The target is a cytidine deaminase from a Xanthomonadales bacterium, a type of enzyme that converts cytidine to uridine. The binding site spans the N-terminal helix and neighbouring strands and loops, and the binder is a nanobody.

Target sequence: MIDYDKVIAELFPRARAASENAYAPFSGARVGASVVDQSGNVYTGCNVENSSYGLTQCAERNALATAISAGMKPGGAHVLLVYATGFEVLAPCGACRQVMSELLADDAVVISCHSETEFRSWSMKELLPNPFVLS

Starting nanobody: EVQLVESGGGVVQPGGSLRLSCVASRIDVSTRTIAWYRQTPGNQRDWLATIYSFGLLAYADSVKGRFTVSRDNAKNTVYLQMNSLRPEDTALYYCRDAIDDYWGQGTLVTVSS

The predicted pose of the binder on its target:
């Protein structure tokens, strides 16, 4: 079982710090994410909005792209944590669920924090029971 | 400063077992993510196993089922139990504190008849 107090102590400050760098002029929602790879390295990302909204990059996807670029193995992350400044706990968007379903471990837990003590968690099966898969 | 010291390496026959120790000083291993790696000459260090600060374990496919990582908080030590050793397991074995990126000096394991 995951010790949520320890996960949040390790990952939440990183996600919160990353959220401060967000580019969110359209929504005002600054989001940070942190992910830990198979060997314990932590990577972060923040959302980068675009005036063409379909080009917006979510914090979760930027954190995962950074992790892969730095050497995380696909399937190598068991925990990803998201923090959105000024919002109650928000579930990941659909694009992020598809990317996470491909890059996180099968048993990964996704955590969305409002604060160090107020959060929700999901398994990938709960977030995306039938992901798009190519063989 | 933080120090990690590996020990328990040696020469063992194929099929044998060894337990490696990673003794930490100036950190509390119960709050740390500790990973084991190994390296052969001329190659990058290969990740083997991790014991996360938050209670999960992870293993590389090459060692899953043969190697077990554990922690003894009273001794401030992380162990790598290696069973069913093969000649290709011959390497210099390291432990790493992933949070502060500290590495030990390594302990040599040789598997040969």
């Amino acid at each position: 079982m995951i010790d949520y107090d320890k996960v949040i102590a390790e990952l939440f400050p990183r996600a919160r710090a990353a959220s401060e760098n967000a580019y969110a002029p359209f929504s005002g929602a600054r989001v940070g994410a942190s992910v830990v790879d198979q060997s314990g390295n932590v990577y972060t990302g923040c959302n980068v909005e675009n005036s063409s909204y379909g080009l917006t990059q979510c914090a979760e996807r930027n954190a995962l792209a950074t992790a892969i670029s730095a050497g995380m193995k696909p399937g190598g992350a068991h925990v990803l944590l998201v923090y959105a400044t000024g919002f109650e706990v928000l579930a990941p968007c659909g694009a992020c669920r598809q990317v996470m379903s491909e890059l996180l471990a099968d048993d990964a837990v996704v955590i969305s924090c409002h604060s160090e003590t107020e959060f929700r968690s999901w398994s990938m099966k709960e977030l995306l029971p039938n992901p798009f898969v190519l063989s | 400063e933080v120090q990690l010291v590996e020990s328990g390496g040696g020469v063992v026959q194929p099929g044998g077992s060894l337990r490696l120790s990673c003794v930490a000083s100036r950190i509390d291993v119960s709050t740390r993510t500790i990973a084991w790696y190994r390296q052969t000459p001329g190659n990058q260090r290969d990740w083997l196993a991790t014991i996360y600060s938050f209670g999960l374990l992870a293993y590389a496919d090459s060692v899953k089922g043969r190697f077990t990582v554990s922690r003894d908080n009273a001794k401030n030590t992380v162990y790598l139990q290696m069973n069913s050793l093969r000649p290709e397991d011959t390497a210099l074995y390291y432990c790493r504190d992933a949070i502060d990126d500290y590495w030990g000096q390594g302990t040599l394991v040789t598997v040969s008849s």

All structures and binding effects here are computed, not measured. Numbering runs sequentially along each chain rather than following an antibody scheme. Substitutions are always in the nanobody, and each round is compared with the best design so far, the working design.

## Round 1: positions 96 and 99

In CDR3, R96 hydrogen-bonds to target N41, and I99 rests against target E10. What follows from R to L at position 96 and I to T at position 99?

Result: Predicted affinity is far lower, with no reliable binding pose. Leucine cannot make arginine's hydrogen bond, though either substitution could be responsible.

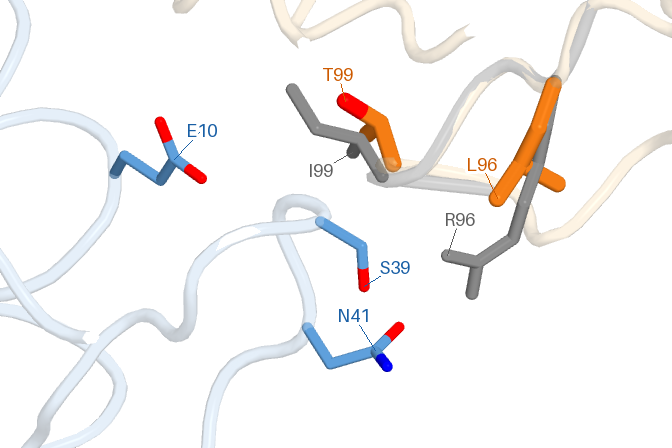
Substitutions at 96 and 99 overlaid on the earlier pose near target E10, S39 and N41, with old side chains gray, new ones orange and target residues blue. Dashes in these pictures mark polar contacts in a single prediction; a bond that most other predictions lack is treated as absent in the text.

## Round 2: positions 50 and 96

T50 in CDR2 hydrogen-bonds to the backbone of target Q38, while R96 reaches target N41. How do T to Y at position 50 and R to Y at position 96 fare?

Result: The pair is predicted to diminish binding sharply, leaving no dependable pose. The bulky rings may not fit where these polar contacts form.

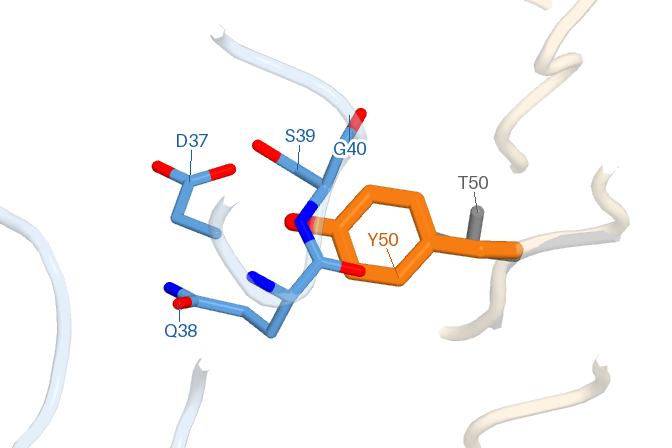
T to Y at position 50, overlaid on the earlier pose beside target residues 37 to 40.

## Round 3: position 52

Y52 in CDR2 lies against target V36, Q38 and H78 and hydrogen-bonds to the backbone of D37 and Q38. What does Y to G at position 52 do?

Result: Predicted affinity decreases steeply, and no clear pose emerges. Glycine has no side chain, so it probably leaves a central gap.

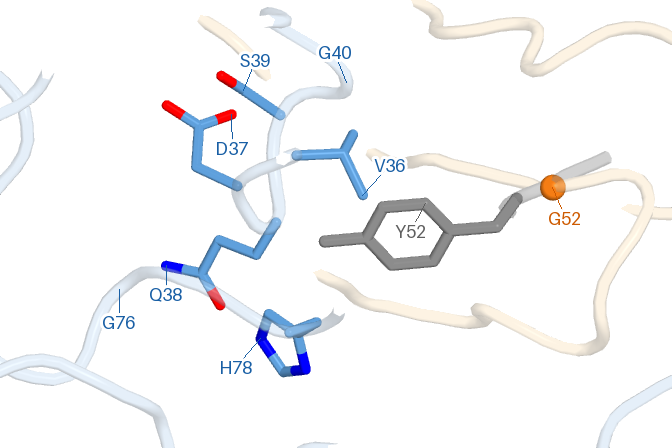
Y to G at position 52, with target V36, D37, Q38 and H78.

## Round 4: position 31

T31 in CDR1 makes no consistent contact with the target. Does T to D at position 31 matter?

Result: The substitution is expected to enhance affinity. D31 forms a salt bridge with target K6, likely turning an idle position into a useful one. It joins the working design.

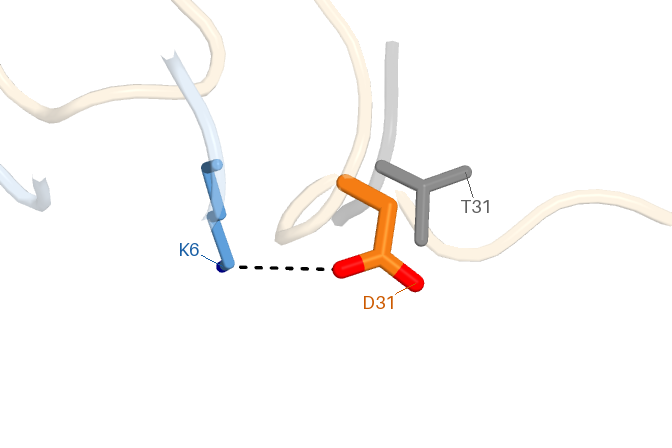
T to D at position 31, with target K6.

## Round 5: positions 57 and 98

L57 in CDR2 grazes target H78, and A98 in CDR3 sits against target G40. What about L to V at position 57 and A to V at position 98?

Result: This is expected to be a much weaker binder, without a credible pose. Valine branches close to the backbone and might crowd G40, but the two effects cannot be separated.

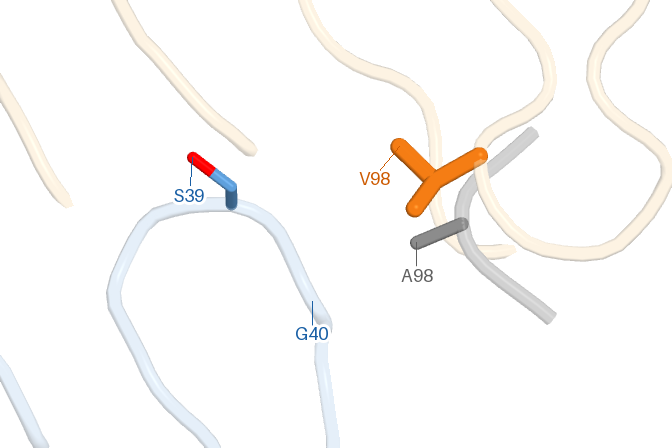
A to V at position 98, with target S39 and G40.

## Round 6: position 56

In the working design, L56 of CDR2 only brushes target I2, H78 and V79. What does L to K at position 56 bring?

Result: Predicted affinity increases. K56 lies against I2 and H78 and forms a salt bridge with target D107. Lysine probably suits this spot because its carbon chain packs while its charged tip reaches the acid. The working design keeps it.

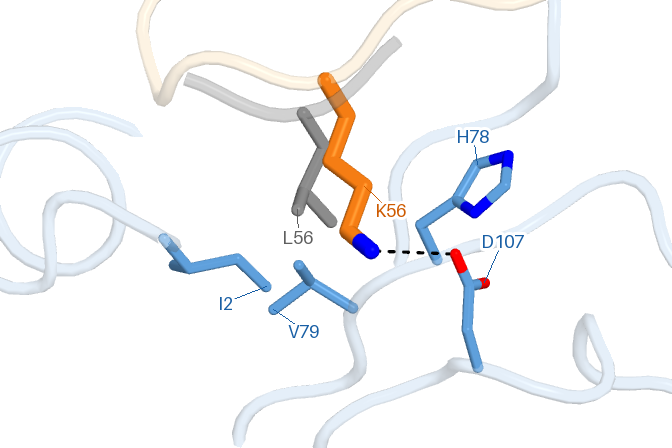
L to K at position 56, with target I2, H78, V79 and D107.

## Round 7: positions 31 and 33

D31 pairs with target K6, while T33, also in CDR1, skims target E10 and G40. What happens with D to W at position 31 and T to H at position 33?

Result: Together they are predicted to boost binding, and both carry forward. W31 trades the salt bridge for packing against K6. H33 hydrogen-bonds to E10 and nestles against E10 and G40. The rings plausibly fill the interface better, though neither earns the credit alone.

Elsewhere, K56 gains packing and a hydrogen bond to D107's backbone. Nanobody S53 loses its hydrogen bond to E10, F54 leaves target V36, and framework R71 approaches the like-charged K6.

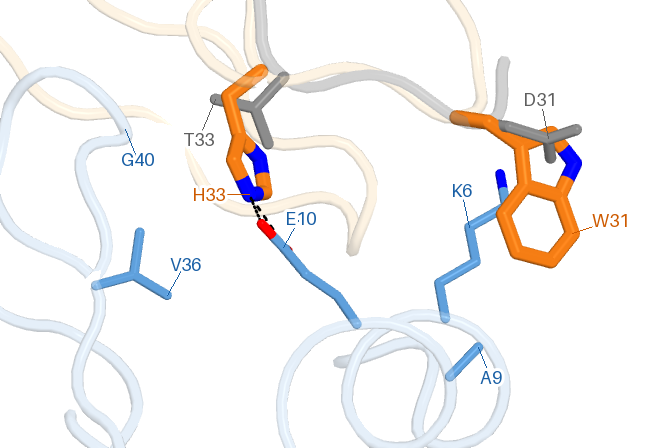
W replacing D at 31 and H replacing T at 33, with target K6, E10 and G40.

## Round 8: position 54

F54 in CDR2 contacts target I2, D3, V7 and V79, and its backbone hydrogen-bonds to that of D3. What is the effect of F to V at position 54?

Result: Predicted affinity is much lower, and the pose becomes uncertain. Valine is hydrophobic too, but probably too short to fill this largely nonpolar patch.

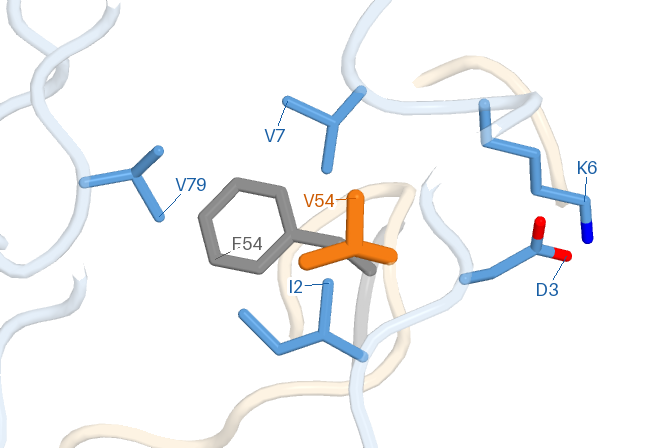
F to V at position 54, with target I2, D3, V7 and V79.

## Round 9: positions 56 and 98

K56 lies along target I2, H78 and D107, holding D107 by a salt bridge and a hydrogen bond. A98 touches target G40. How do K to Y at position 56 and A to N at position 98 compare?

Result: The pair is expected to reduce affinity. Both new residues keep the packing, but Y56 makes neither polar link to D107. That loss is the likelier cause, although N98 may contribute.

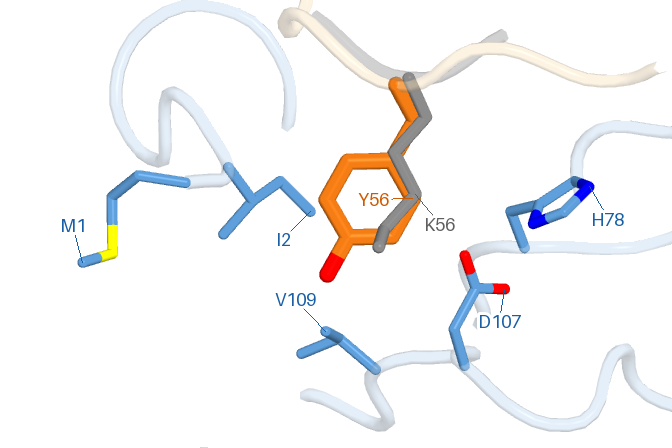
K to Y at position 56, with target I2, H78 and D107.

## Round 10: positions 33 and 56

H33 engages target E10 and G40, and K56 engages target I2, H78 and D107. What if both revert, with H to T at position 33 and K to L at position 56?

Result: Predicted affinity is lower. T33 makes only glancing contact, and L56 keeps I2 and H78 but loses D107. S53 regains E10, F54 regains V36 and R71 moves away from K6, apparently without making up the difference.

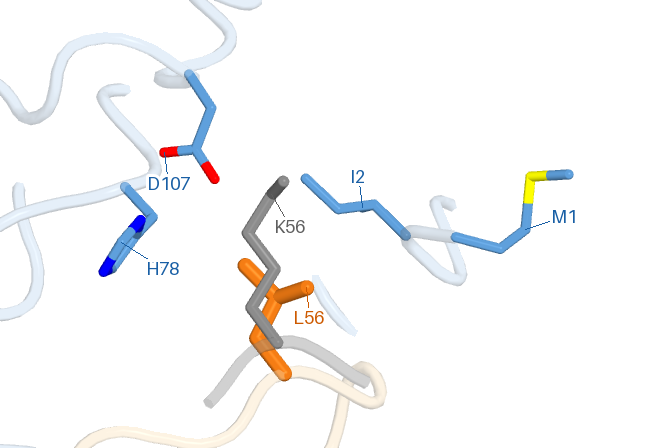
K to L at position 56, with target I2, H78 and D107.

## Round 11: position 33

H33 hydrogen-bonds to target E10 and presses against E10 and G40. What does H to L at position 33 change?

Result: The variant is expected to be a far weaker binder, with no trustworthy pose. Histidine and the small, polar threonine both allow a pose, so a bulky nonpolar group beside E10's charge may be the problem.

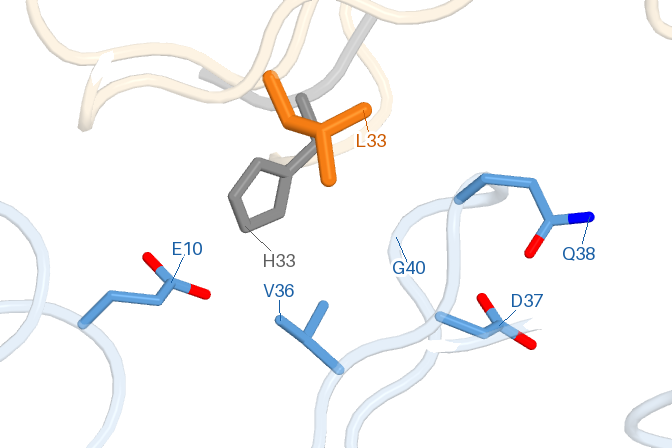
H to L at position 33, with target E10, V36 and G40.

## Round 12: positions 57 and 99

L57 and I99 now only brush target H78 and E10, respectively. What comes of L to N at position 57 and I to N at position 99?

Result: Predicted affinity is about the same, so the working design stands. N57 still grazes H78, and N99 hydrogen-bonds to E10. F54 loses its packing on D3, and R71 moves away from K6. These shifts may cancel or simply matter little.

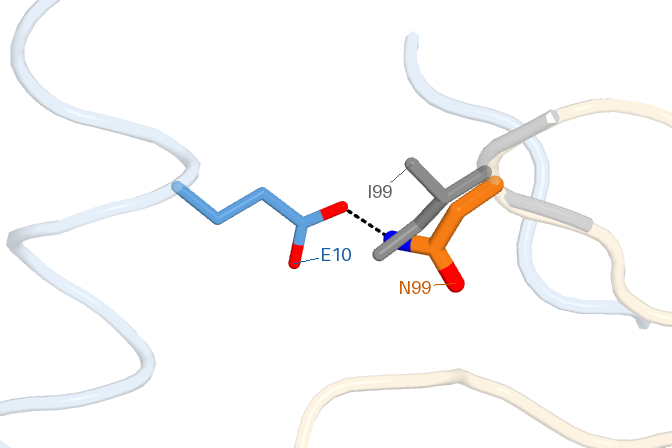
I to N at position 99, with target E10.

## Round 13: position 96

R96 hydrogen-bonds to target N41. What does R to T at position 96 do on its own?

Result: Predicted affinity decreases greatly. T96 has no lasting target contact, and K56 stops packing against D107. Threonine is polar but probably lacks the reach, and arginine's loss may also help explain rounds 1 and 2.

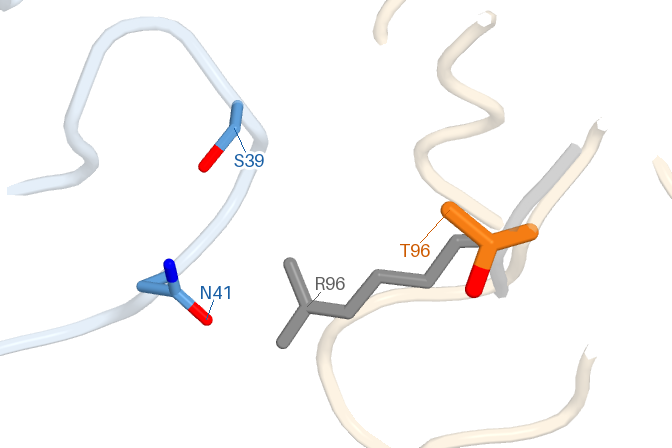
R to T at position 96, with target S39 and N41.

## Round 14: position 52

Y52 still contacts target V36, Q38 and H78 and bonds to the backbone of D37 and Q38. How does Y to V at position 52 fare?

Result: It is predicted to diminish binding severely, with no settled pose. A short hydrophobic side chain seemingly cannot replace the ring and its hydroxyl.

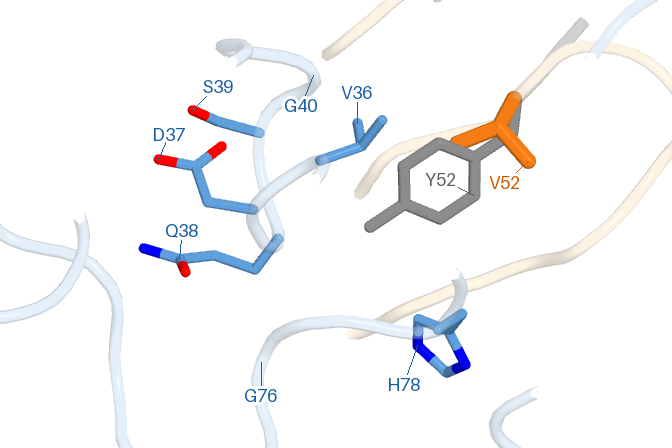
Y to V at position 52, overlaid on the earlier pose near target V36, D37, Q38 and H78.

## Round 15: position 52

Y52 provides both packing and hydrogen bonds around target Q38. What about Y to K at position 52?

Result: Predicted affinity is again far lower, and no convincing pose appears. Lysine offers length and a hydrogen-bond donor but, like glycine and valine, lacks the flat ring this spot seems to need.

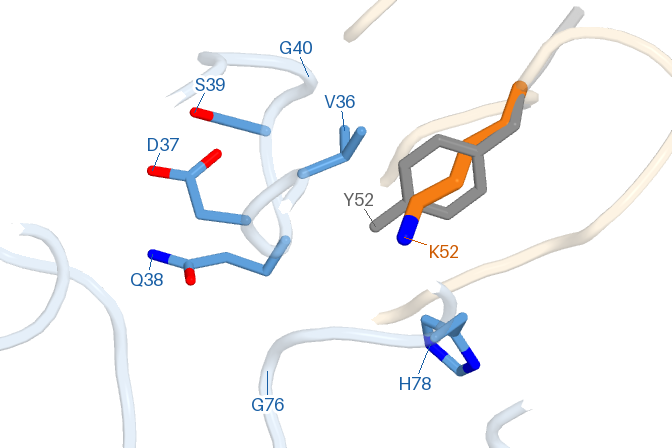
Y to K at position 52, overlaid on the earlier pose near target V36, D37, Q38 and H78.

## What the target wants

The best design comes from round 7 and differs from the start by W31, H33 and K56. It is expected to be a much stronger binder, and its interface is modelled with confidence.

Final nanobody: EVQLVESGGGVVQPGGSLRLSCVASRIDVSWRHIAWYRQTPGNQRDWLATIYSFGKLAYADSVKGRFTVSRDNAKNTVYLQMNSLRPEDTALYYCRDAIDDYWGQGTLVTVSS

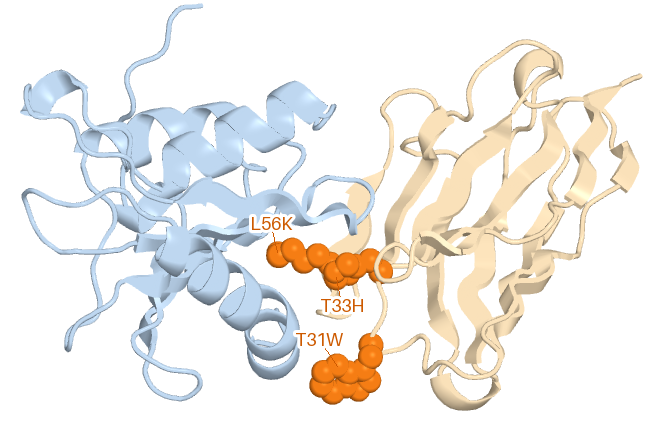
The final complex, with the target pale blue, the nanobody pale orange and the changed side chains as orange spheres.

The predictions favor two aromatic anchors in CDR2: Y52 against target V36, Q38 and H78, and F54 against target I2, V7 and V79. They also favor long, positively charged side chains, with R96 reaching target N41 and K56 pairing with target D107. In CDR1, they favor H33 bonding to target E10, alongside W31 against target K6, where aspartate also helps. Nanobody S30, W47 and T50 add hydrogen bonds, though none is tested alone.

The predictions argue against removing either anchor's ring, shortening R96, dropping the charge at 56 or placing leucine at 33. Tyrosine at 50 and valine at 57 or 98 are suspect, but only from paired substitutions. Positions 57 and 99 tolerate asparagine together, with no predicted gain.